The difficulty with this site is its mixed character. Greasy side chains lie among charged ones, most of them basic but a few acidic, so a binder has to cover apolar surface without burying a charge that has no partner. The target was a Mur ligase C-terminal domain-containing protein from unclassified Planctomycetota, and the binder was a nanobody. Every structure and every shift in binding described here was computed; none was measured.

Target sequence: MIVLDYAHTVDSMRSLKHALFENFKFNRLILILGFSQDKDLDNILKEVATVGDSIIVTRSKNPRAALPEDLCQRIEKLCYKQPVIFDNTLDAVIEAKRIATKNDLICITGSAYVAGEAMQVLKAI

Starting nanobody: EVQLQASGGGLVQAGGSLRLSCAASGSDFTLYSMAWYRQSPGKERELVAKSIGDFTKYADSVKGRFTISNDAAKNTVDLQMNSLKPEDTAVYYCNAWAPPPGRSRSYADHVWGQGTQVTVSS

In silico complex, binder last:
């Protein structure tokens, strides 16, 4: 199961998190995260990264995308988890599908640009 | 490296209660989550209850009867099992989701405890 969403605020990320846990059956949550650099990243990441079992940080092609390395450092500091880094959405989606089992939920979120790129990847494969 | 030690299984009459306990120990480990799984003969191992962050998940078959409790300070997870049914008979496994020690940017994986038998008689 793959969920595409473009939550990018603390409130919308909180709503997404609750919806995932209320409406989907899964053993493990795999997060693909990418954000614009002008967002409230620390507070947004604290809302969503704490419930991710596996975290992949990435970026869209948008010039204002936050660097995956910066997202990784924030998650490590705030949530004590070690994300895996992919420099583009294509590779991130392929990897998430590779590691996912039948009991896993993949959620791709953080910006409309990442969600839009992920949708195109999923249509092509 | 982390090890899980589980206890509390046994034989109980239908309608009874049991409490399973699991403790994580070792050096330089981080736990992303802890959970209980179970496996009945001829069936795949299934998630019973999971604690991650401030969220819990339960299998539909145990909702309202089982309660998972996580004590992060002690790295323990307990499963209170009430209103037990014969269908709950299984080997129960404590589980942690943890990154490999000393590796950066590596995926976490399952760490399994020993199974403990729970048998519910009619």

Numbering runs sequentially along each chain, so the nanobody positions do not follow an antibody scheme. The apolar part of the site included the target's Phe21, Phe26, Val51, Val84, Ile85 and Ile99. Around it stood the basic residues Lys17, Lys25, Arg28, Lys81 and Lys102 and the acidic Asp53, Glu76 and Glu95. In the starting model, the binder's Phe55 and Ile52 covered Phe21 and Val51, while its Glu44, Lys50 and Asp60 paired with Lys102, Asp53 and Lys25. Each variant below was built on the parent, meaning the best design up to that point.

## R105F

As far as binding the target goes, R105F was predicted to be strongly detrimental, and the parent was kept. Arg105, in CDR3, had packed on the target's Cys72 and Ile85, and its backbone had hydrogen-bonded to Gln82. With Phe105 the model found no dependable placement for the binder. A rigid aromatic ring was perhaps a poor substitute for a long, flexible side chain here.

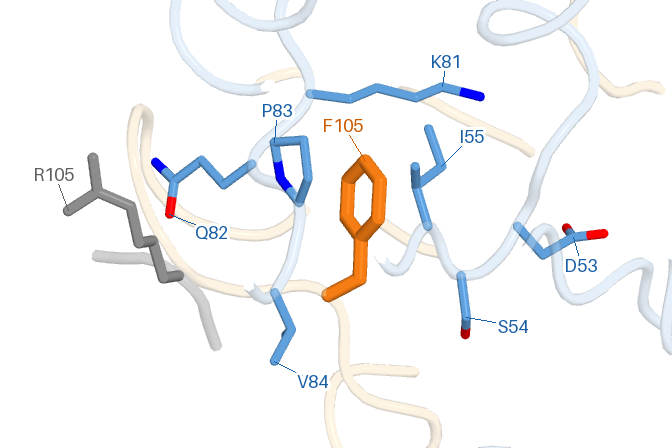
R105F laid onto the parent's pose, with the target's Lys81, Gln82, Pro83 and Val84 among the residues drawn; the old side chain is gray, the new one orange and the target blue. Here and below, any dashes link polar atoms that lie close in one sampled model; the text goes by what most predictions agree on, which may be fewer bonds.

## Y32V

Once Y32V was introduced, the predicted interaction between binder and target weakened greatly, so the parent stayed. Tyr32, in CDR1, had packed on the target's Lys81 and hydrogen-bonded to the backbone of Gln82. Val32 left no pose that could be trusted. Valine has neither an aromatic ring nor a hydrogen-bonding group in its side chain, which probably explains the loss.

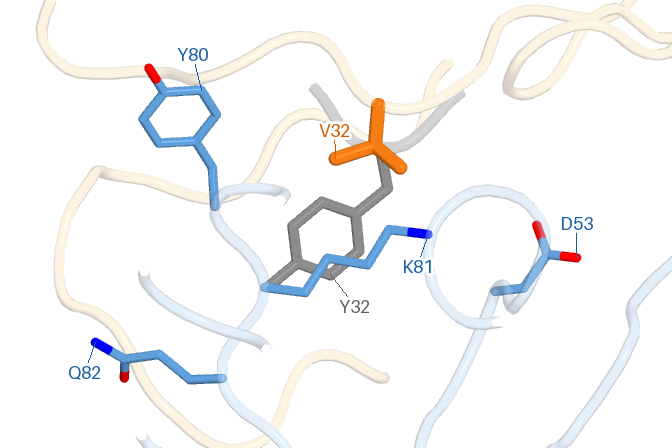
Y32V beside the target's Tyr80, Lys81 and Gln82.

## W97N

Flag on W97N: possible affinity gain, by prediction. The variant became the parent. Trp97, in CDR3, had packed on the target's Arg28 and Asp53 and hydrogen-bonded to the Asp53 backbone. Asn97 kept that bond, added one to Asp53 itself, and gave up Arg28. Elsewhere, the binder's Ser33 now hydrogen-bonded to Asp53, Tyr107 reached Ile56, and Asp109 formed a salt bridge with Arg28. A small polar side chain probably suited this charged spot better than a large indole.

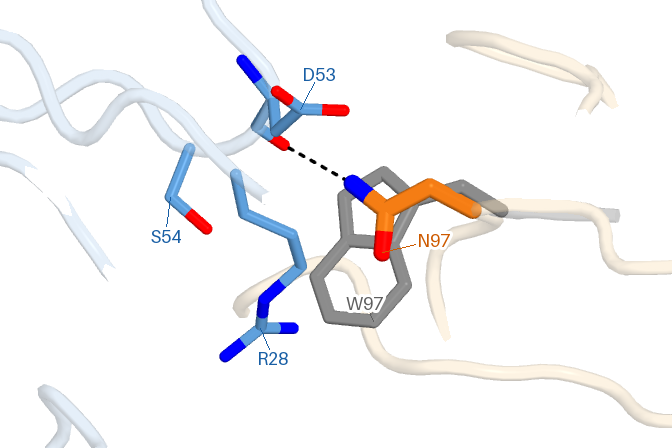
W97N near the target's Arg28, Asp53 and Ser54.

## Y32L, F55W and R103L

Y32L, F55W and R103L together left the binder's predicted hold on the target, versus the parent, much looser, and none was carried forward. Tyr32 had kept its contacts with Lys81 and Gln82, and Phe55, in CDR2, had packed on the target's Lys17, His18, Phe21 and Val51. Arg103 had made no lasting contact. The variant gave no reliable pose, so the three effects cannot be separated, though losing Tyr32 again may have contributed.

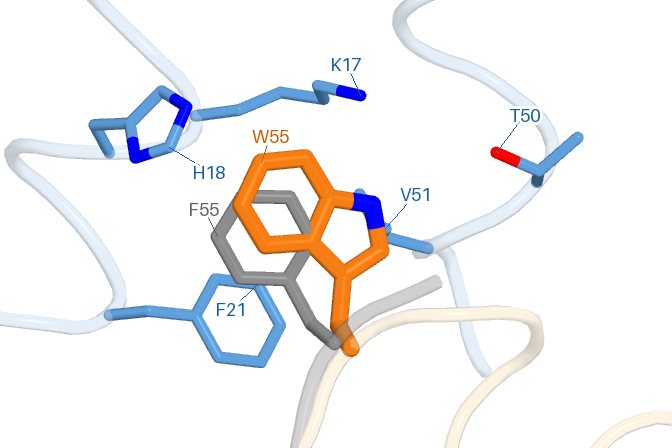
F55W laid onto the parent's pose, with the target's Lys17, His18, Phe21, Thr50 and Val51.

## T30I, F55M and Y107F

When T30I, F55M and Y107F were introduced into the parent, predicted binding to the target improved, and all three were carried forward. Ile30, in CDR1, packed on the target's Tyr80, which Thr30 had only grazed. Met55 covered the same four residues as Phe55. Phe107, in CDR3, gave up Tyr107's hydrogen bond to Glu95 and its packing on Ile56 and Val84, but kept Ile99 and added Ser54.

There were costs: hydrogen bonds from Tyr32, Ser33 and Asn97 disappeared, and the binder's Asp54 came near the target's Glu47, a like charge. The added apolar contact at position 30 may have helped, but the mutations were never separated.

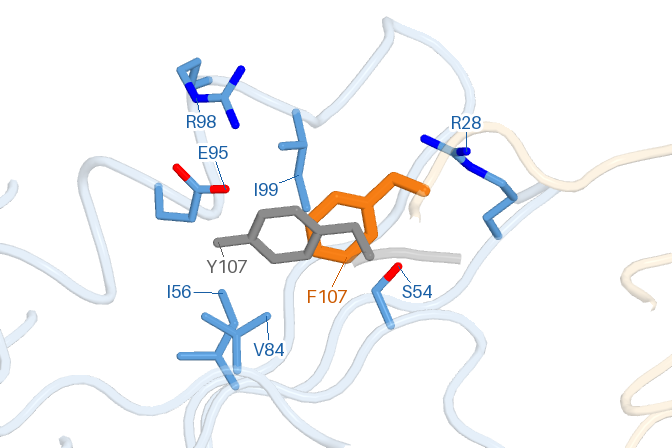
Y107F among the target's Ser54, Ile56, Val84, Glu95 and Ile99.

## F107W

As far as binding the target goes, F107W was predicted to be neutral, and the parent kept Phe107. The larger Trp107 still packed on the target's Ser54 and Ile99 and also reached Arg28, Ile30 and Asp53. More contacts brought no predicted gain, and the contacts alone do not say why.

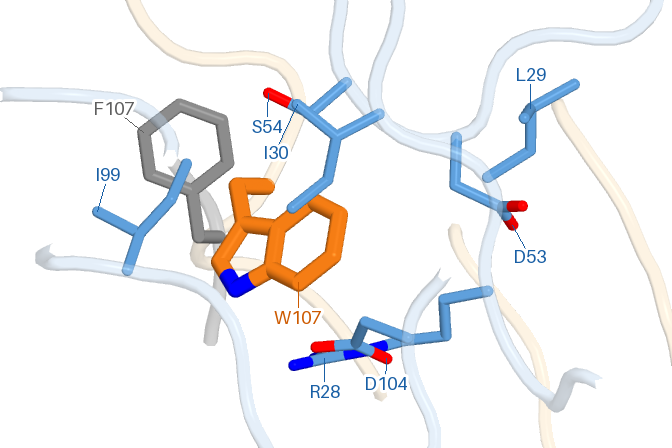
F107W with the target's Arg28, Ile30, Asp53, Ser54 and Ile99.

## Y32M, I52Y and K57H

Once Y32M, I52Y and K57H were introduced, the predicted interaction weakened greatly, and the parent was retained. Tyr32 had been hydrogen-bonding to the backbone of the target's Tyr80 and packing on Lys81. Ile52, in CDR2, had packed on Phe21, Val51 and Asp53. Lys57, also in CDR2, had hydrogen-bonded to the backbone of Phe21 and Phe24 while lying against Phe21, Lys25 and Phe26. No dependable pose remained to show which replacement mattered most.

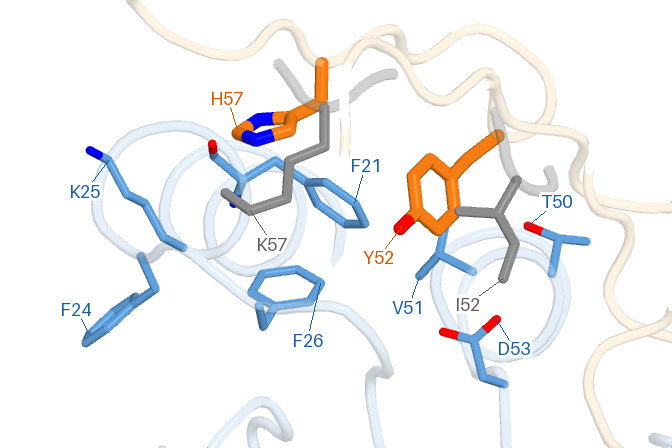
I52Y and K57H near the target's Phe21, Phe24, Lys25, Phe26, Val51 and Asp53.

## G53V, R103L and H110L

Flag on G53V, R103L and H110L: possible affinity loss, by prediction. The parent stayed. Val53, in CDR2, packed on the target's Thr50, where Gly53 had made only slight contact. Leu103 brushed Tyr80 instead of Gln82, and Leu110 lost His110's faint contact with Arg28. These small changes do not explain the loss.

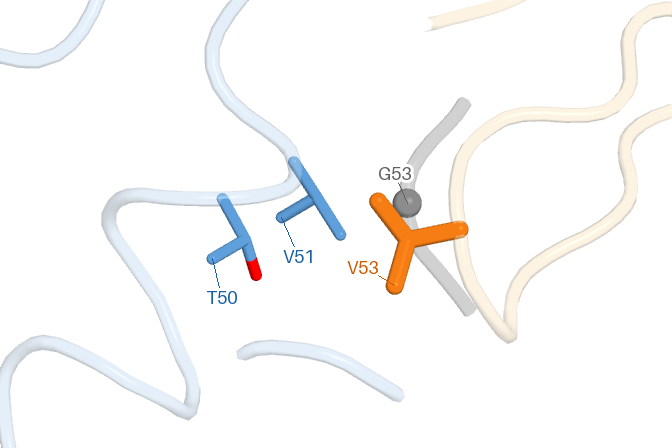
G53V beside the target's Thr50 and Val51.

## I52V, G53D and K57R

I52V, G53D and K57R left the binder's predicted hold on the target, versus the parent, much looser, and none was kept. Asp53 in the binder gained a salt bridge with the target's Lys17 and a hydrogen bond to Thr50, but the binder's Asp54 lost its own salt bridge with Lys17. Val52 no longer packed on the target's Asp53, Arg57 no longer packed on Phe21, and Met55 came off Val51. One salt bridge had in effect replaced another while packing shrank, which may account for the result.

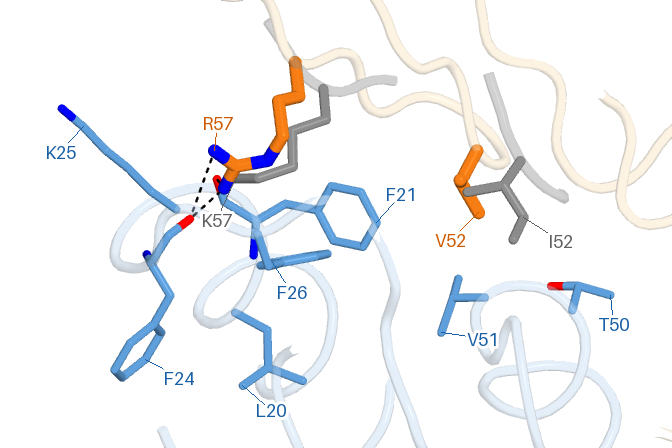
K57R and I52V with the target's Phe21, Phe24, Lys25, Phe26 and Val51.

## N97A

When N97A was introduced into the parent, predicted binding to the target held steady, and Asn97 was retained. In this parent Asn97 had made only light contact with the target's Asp53, and Ala97 made none that lasted. Phe107 meanwhile gained packing on Ile56 and Val84. The amide was probably contributing little by this stage.

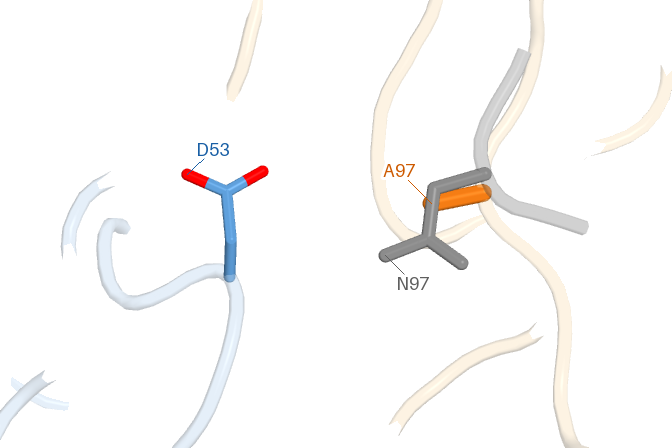
N97A near the target's Asp53.

## K57M

As far as binding the target goes, K57M was predicted to be beneficial, and the variant became the parent. Met57 dropped Lys57's hydrogen bonds to the backbone of the target's Phe21 and Phe24 and its contact with Lys25, but still packed on Phe21 and Phe26. Tyr32 regained its hydrogen bond to the Gln82 backbone and Ser33 its bond to Asp53, while Ile30 lost Tyr80. An uncharged, flexible, apolar side chain probably suited the two phenylalanines.

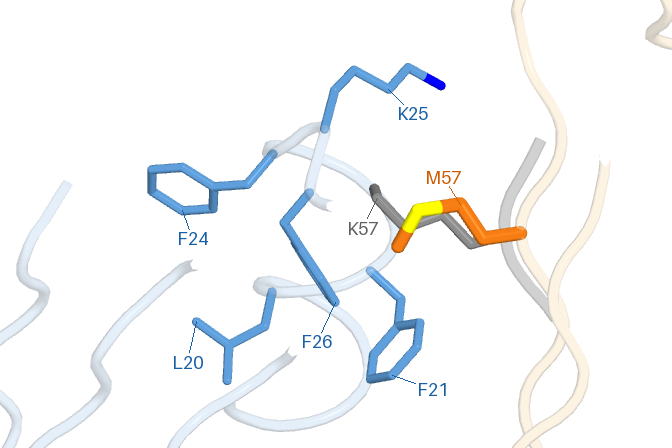
K57M over the target's Phe21, Phe24, Lys25 and Phe26.

## A108H

Once A108H was introduced, the predicted interaction between binder and target weakened, so Ala108 was kept. This CDR3 alanine had lightly touched the target's Arg28, Asp53 and Ser54; His108 found no lasting contact. The neighbouring Asp109 also lost its salt bridge with Arg28, although the backbone of Gly102 gained a hydrogen bond to Gln82. The bulkier side chain may have been hard to accommodate.

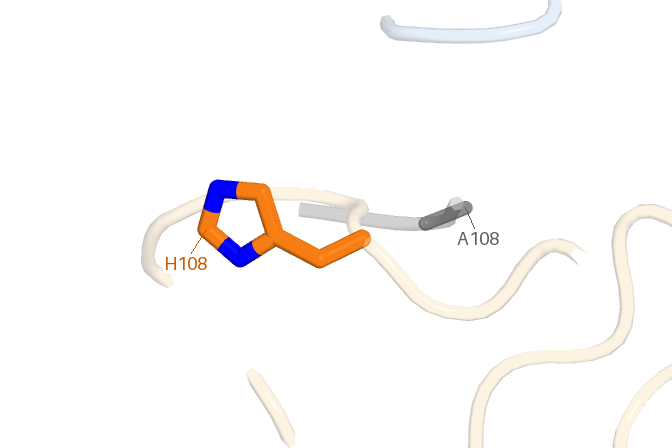
A108H, with the old binder laid onto the new pose and no target residue close enough to be drawn.

## D109E

Flag on D109E: possible no-op for affinity, by prediction. The parent kept Asp109. Its salt bridge with the target's Arg28 gave way to a slight contact from Glu109, while the backbone of Ala108 gained a hydrogen bond to Arg28. That new bond may have offset the loss.

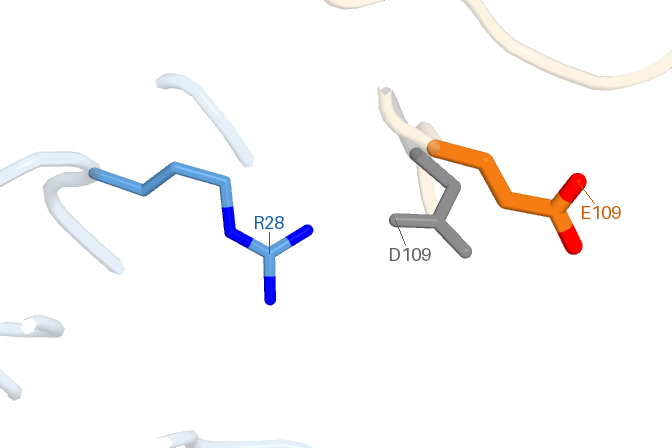
D109E facing the target's Arg28.

## S33P

S33P left the binder's predicted hold on the target, versus the parent, looser, and it was not adopted. Ser33, in CDR1, had hydrogen-bonded to the target's Asp53; Pro33 only packed against it. Tyr32 next door lost both Lys81 and Gln82. Proline's side chain cannot hydrogen-bond, which probably made it a poor partner for an acid.

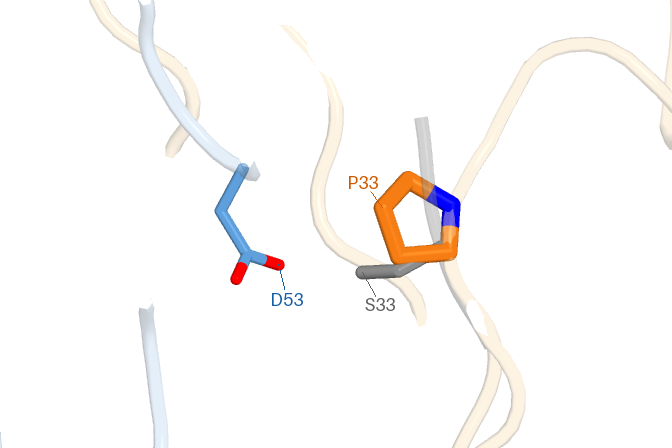
S33P beside the target's Asp53.

## M57R, R105G and A108P

When M57R, R105G and A108P were introduced into the parent, predicted binding to the target held steady, and none was carried forward. Arg57 still packed on the target's Phe21 and Phe26 and added hydrogen bonds to the backbone of Phe21, Phe24 and Phe26. Gly105 gave up Arg105's salt bridge with Glu76 and its packing on Cys72, Pro83 and Ile85. Pro108 packed on Ser54. Gains at 57 and 108 may have balanced the loss at 105, but the mutations were not tested apart.

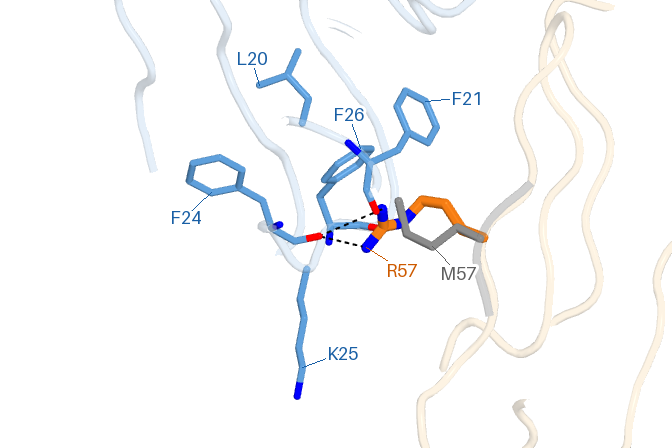
M57R with the target's Phe21, Phe24, Lys25 and Phe26.

## S33L, Y58W and R105T

As far as binding the target goes, S33L, Y58W and R105T together were predicted to be strongly detrimental, and the parent stood. Ser33 had hydrogen-bonded to the target's Asp53, the backbone of Tyr58 to Lys25, and Arg105 had held Glu76 in a salt bridge. No trustworthy pose emerged. Leucine cannot replace serine's hydrogen bond, but the share of each mutation is unknown.

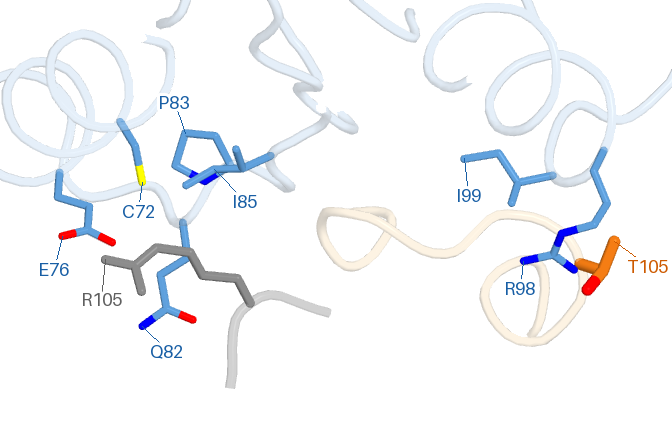
R105T laid onto the parent's pose, with the target's Cys72, Glu76, Pro83 and Ile85 among the residues drawn.

## The final design

The best design overall was the K57M variant, which carried T30I, F55M, K57M, W97N and Y107F. It was predicted to bind far better than the starting nanobody.

Final nanobody: EVQLQASGGGLVQAGGSLRLSCAASGSDFILYSMAWYRQSPGKERELVAKSIGDMTMYADSVKGRFTISNDAAKNTVDLQMNSLKPEDTAVYYCNANAPPPGRSRSFADHVWGQGTQVTVSS

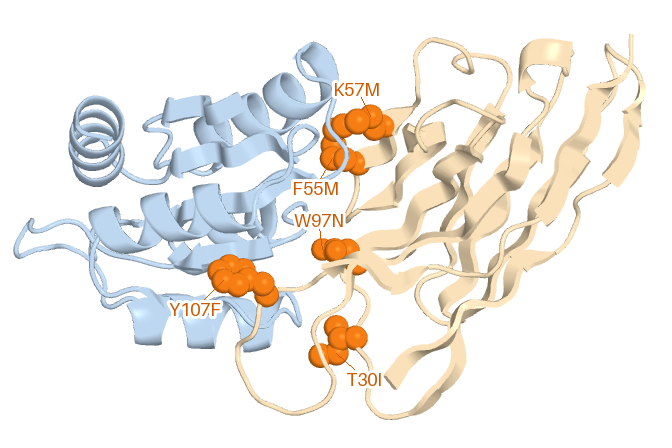
The whole final complex, with the target in pale blue, the binder in pale orange and the side chains that differ from the start as orange spheres.

## What this target wants from a binder

The predictions favored an apolar CDR2 face over the target's Phe21, Phe26 and Val51. Met57 has the clearest support, since K57M was tested alone. Met55 arrived in a favorable group, and Ile52 was replaced only in groups that lost. Arg57 was tolerated once, in company.

In CDR1, Tyr32 looked hard to replace: valine alone was costly, and leucine and methionine appeared only in losing groups. Ser33 suited the target's Asp53 better than proline did. In CDR3, Asn97 was favored over tryptophan, though alanine later did as well. Position 107 wanted an aromatic side chain against Ile99, and tryptophan offered nothing over phenylalanine. Arg105 was worth keeping: phenylalanine alone was costly, although glycine passed in one group. Position 108 favored a small residue over histidine, and an acid at 109 sat well near Arg28.

The salt bridges from the binder's Glu44, Lys50 and Asp60 to Lys102, Asp53 and Lys25 persisted in the final model, but those residues were never varied. The predictions advise against trading apolar packing for extra charge in CDR2, and against counting contacts as if each one added affinity.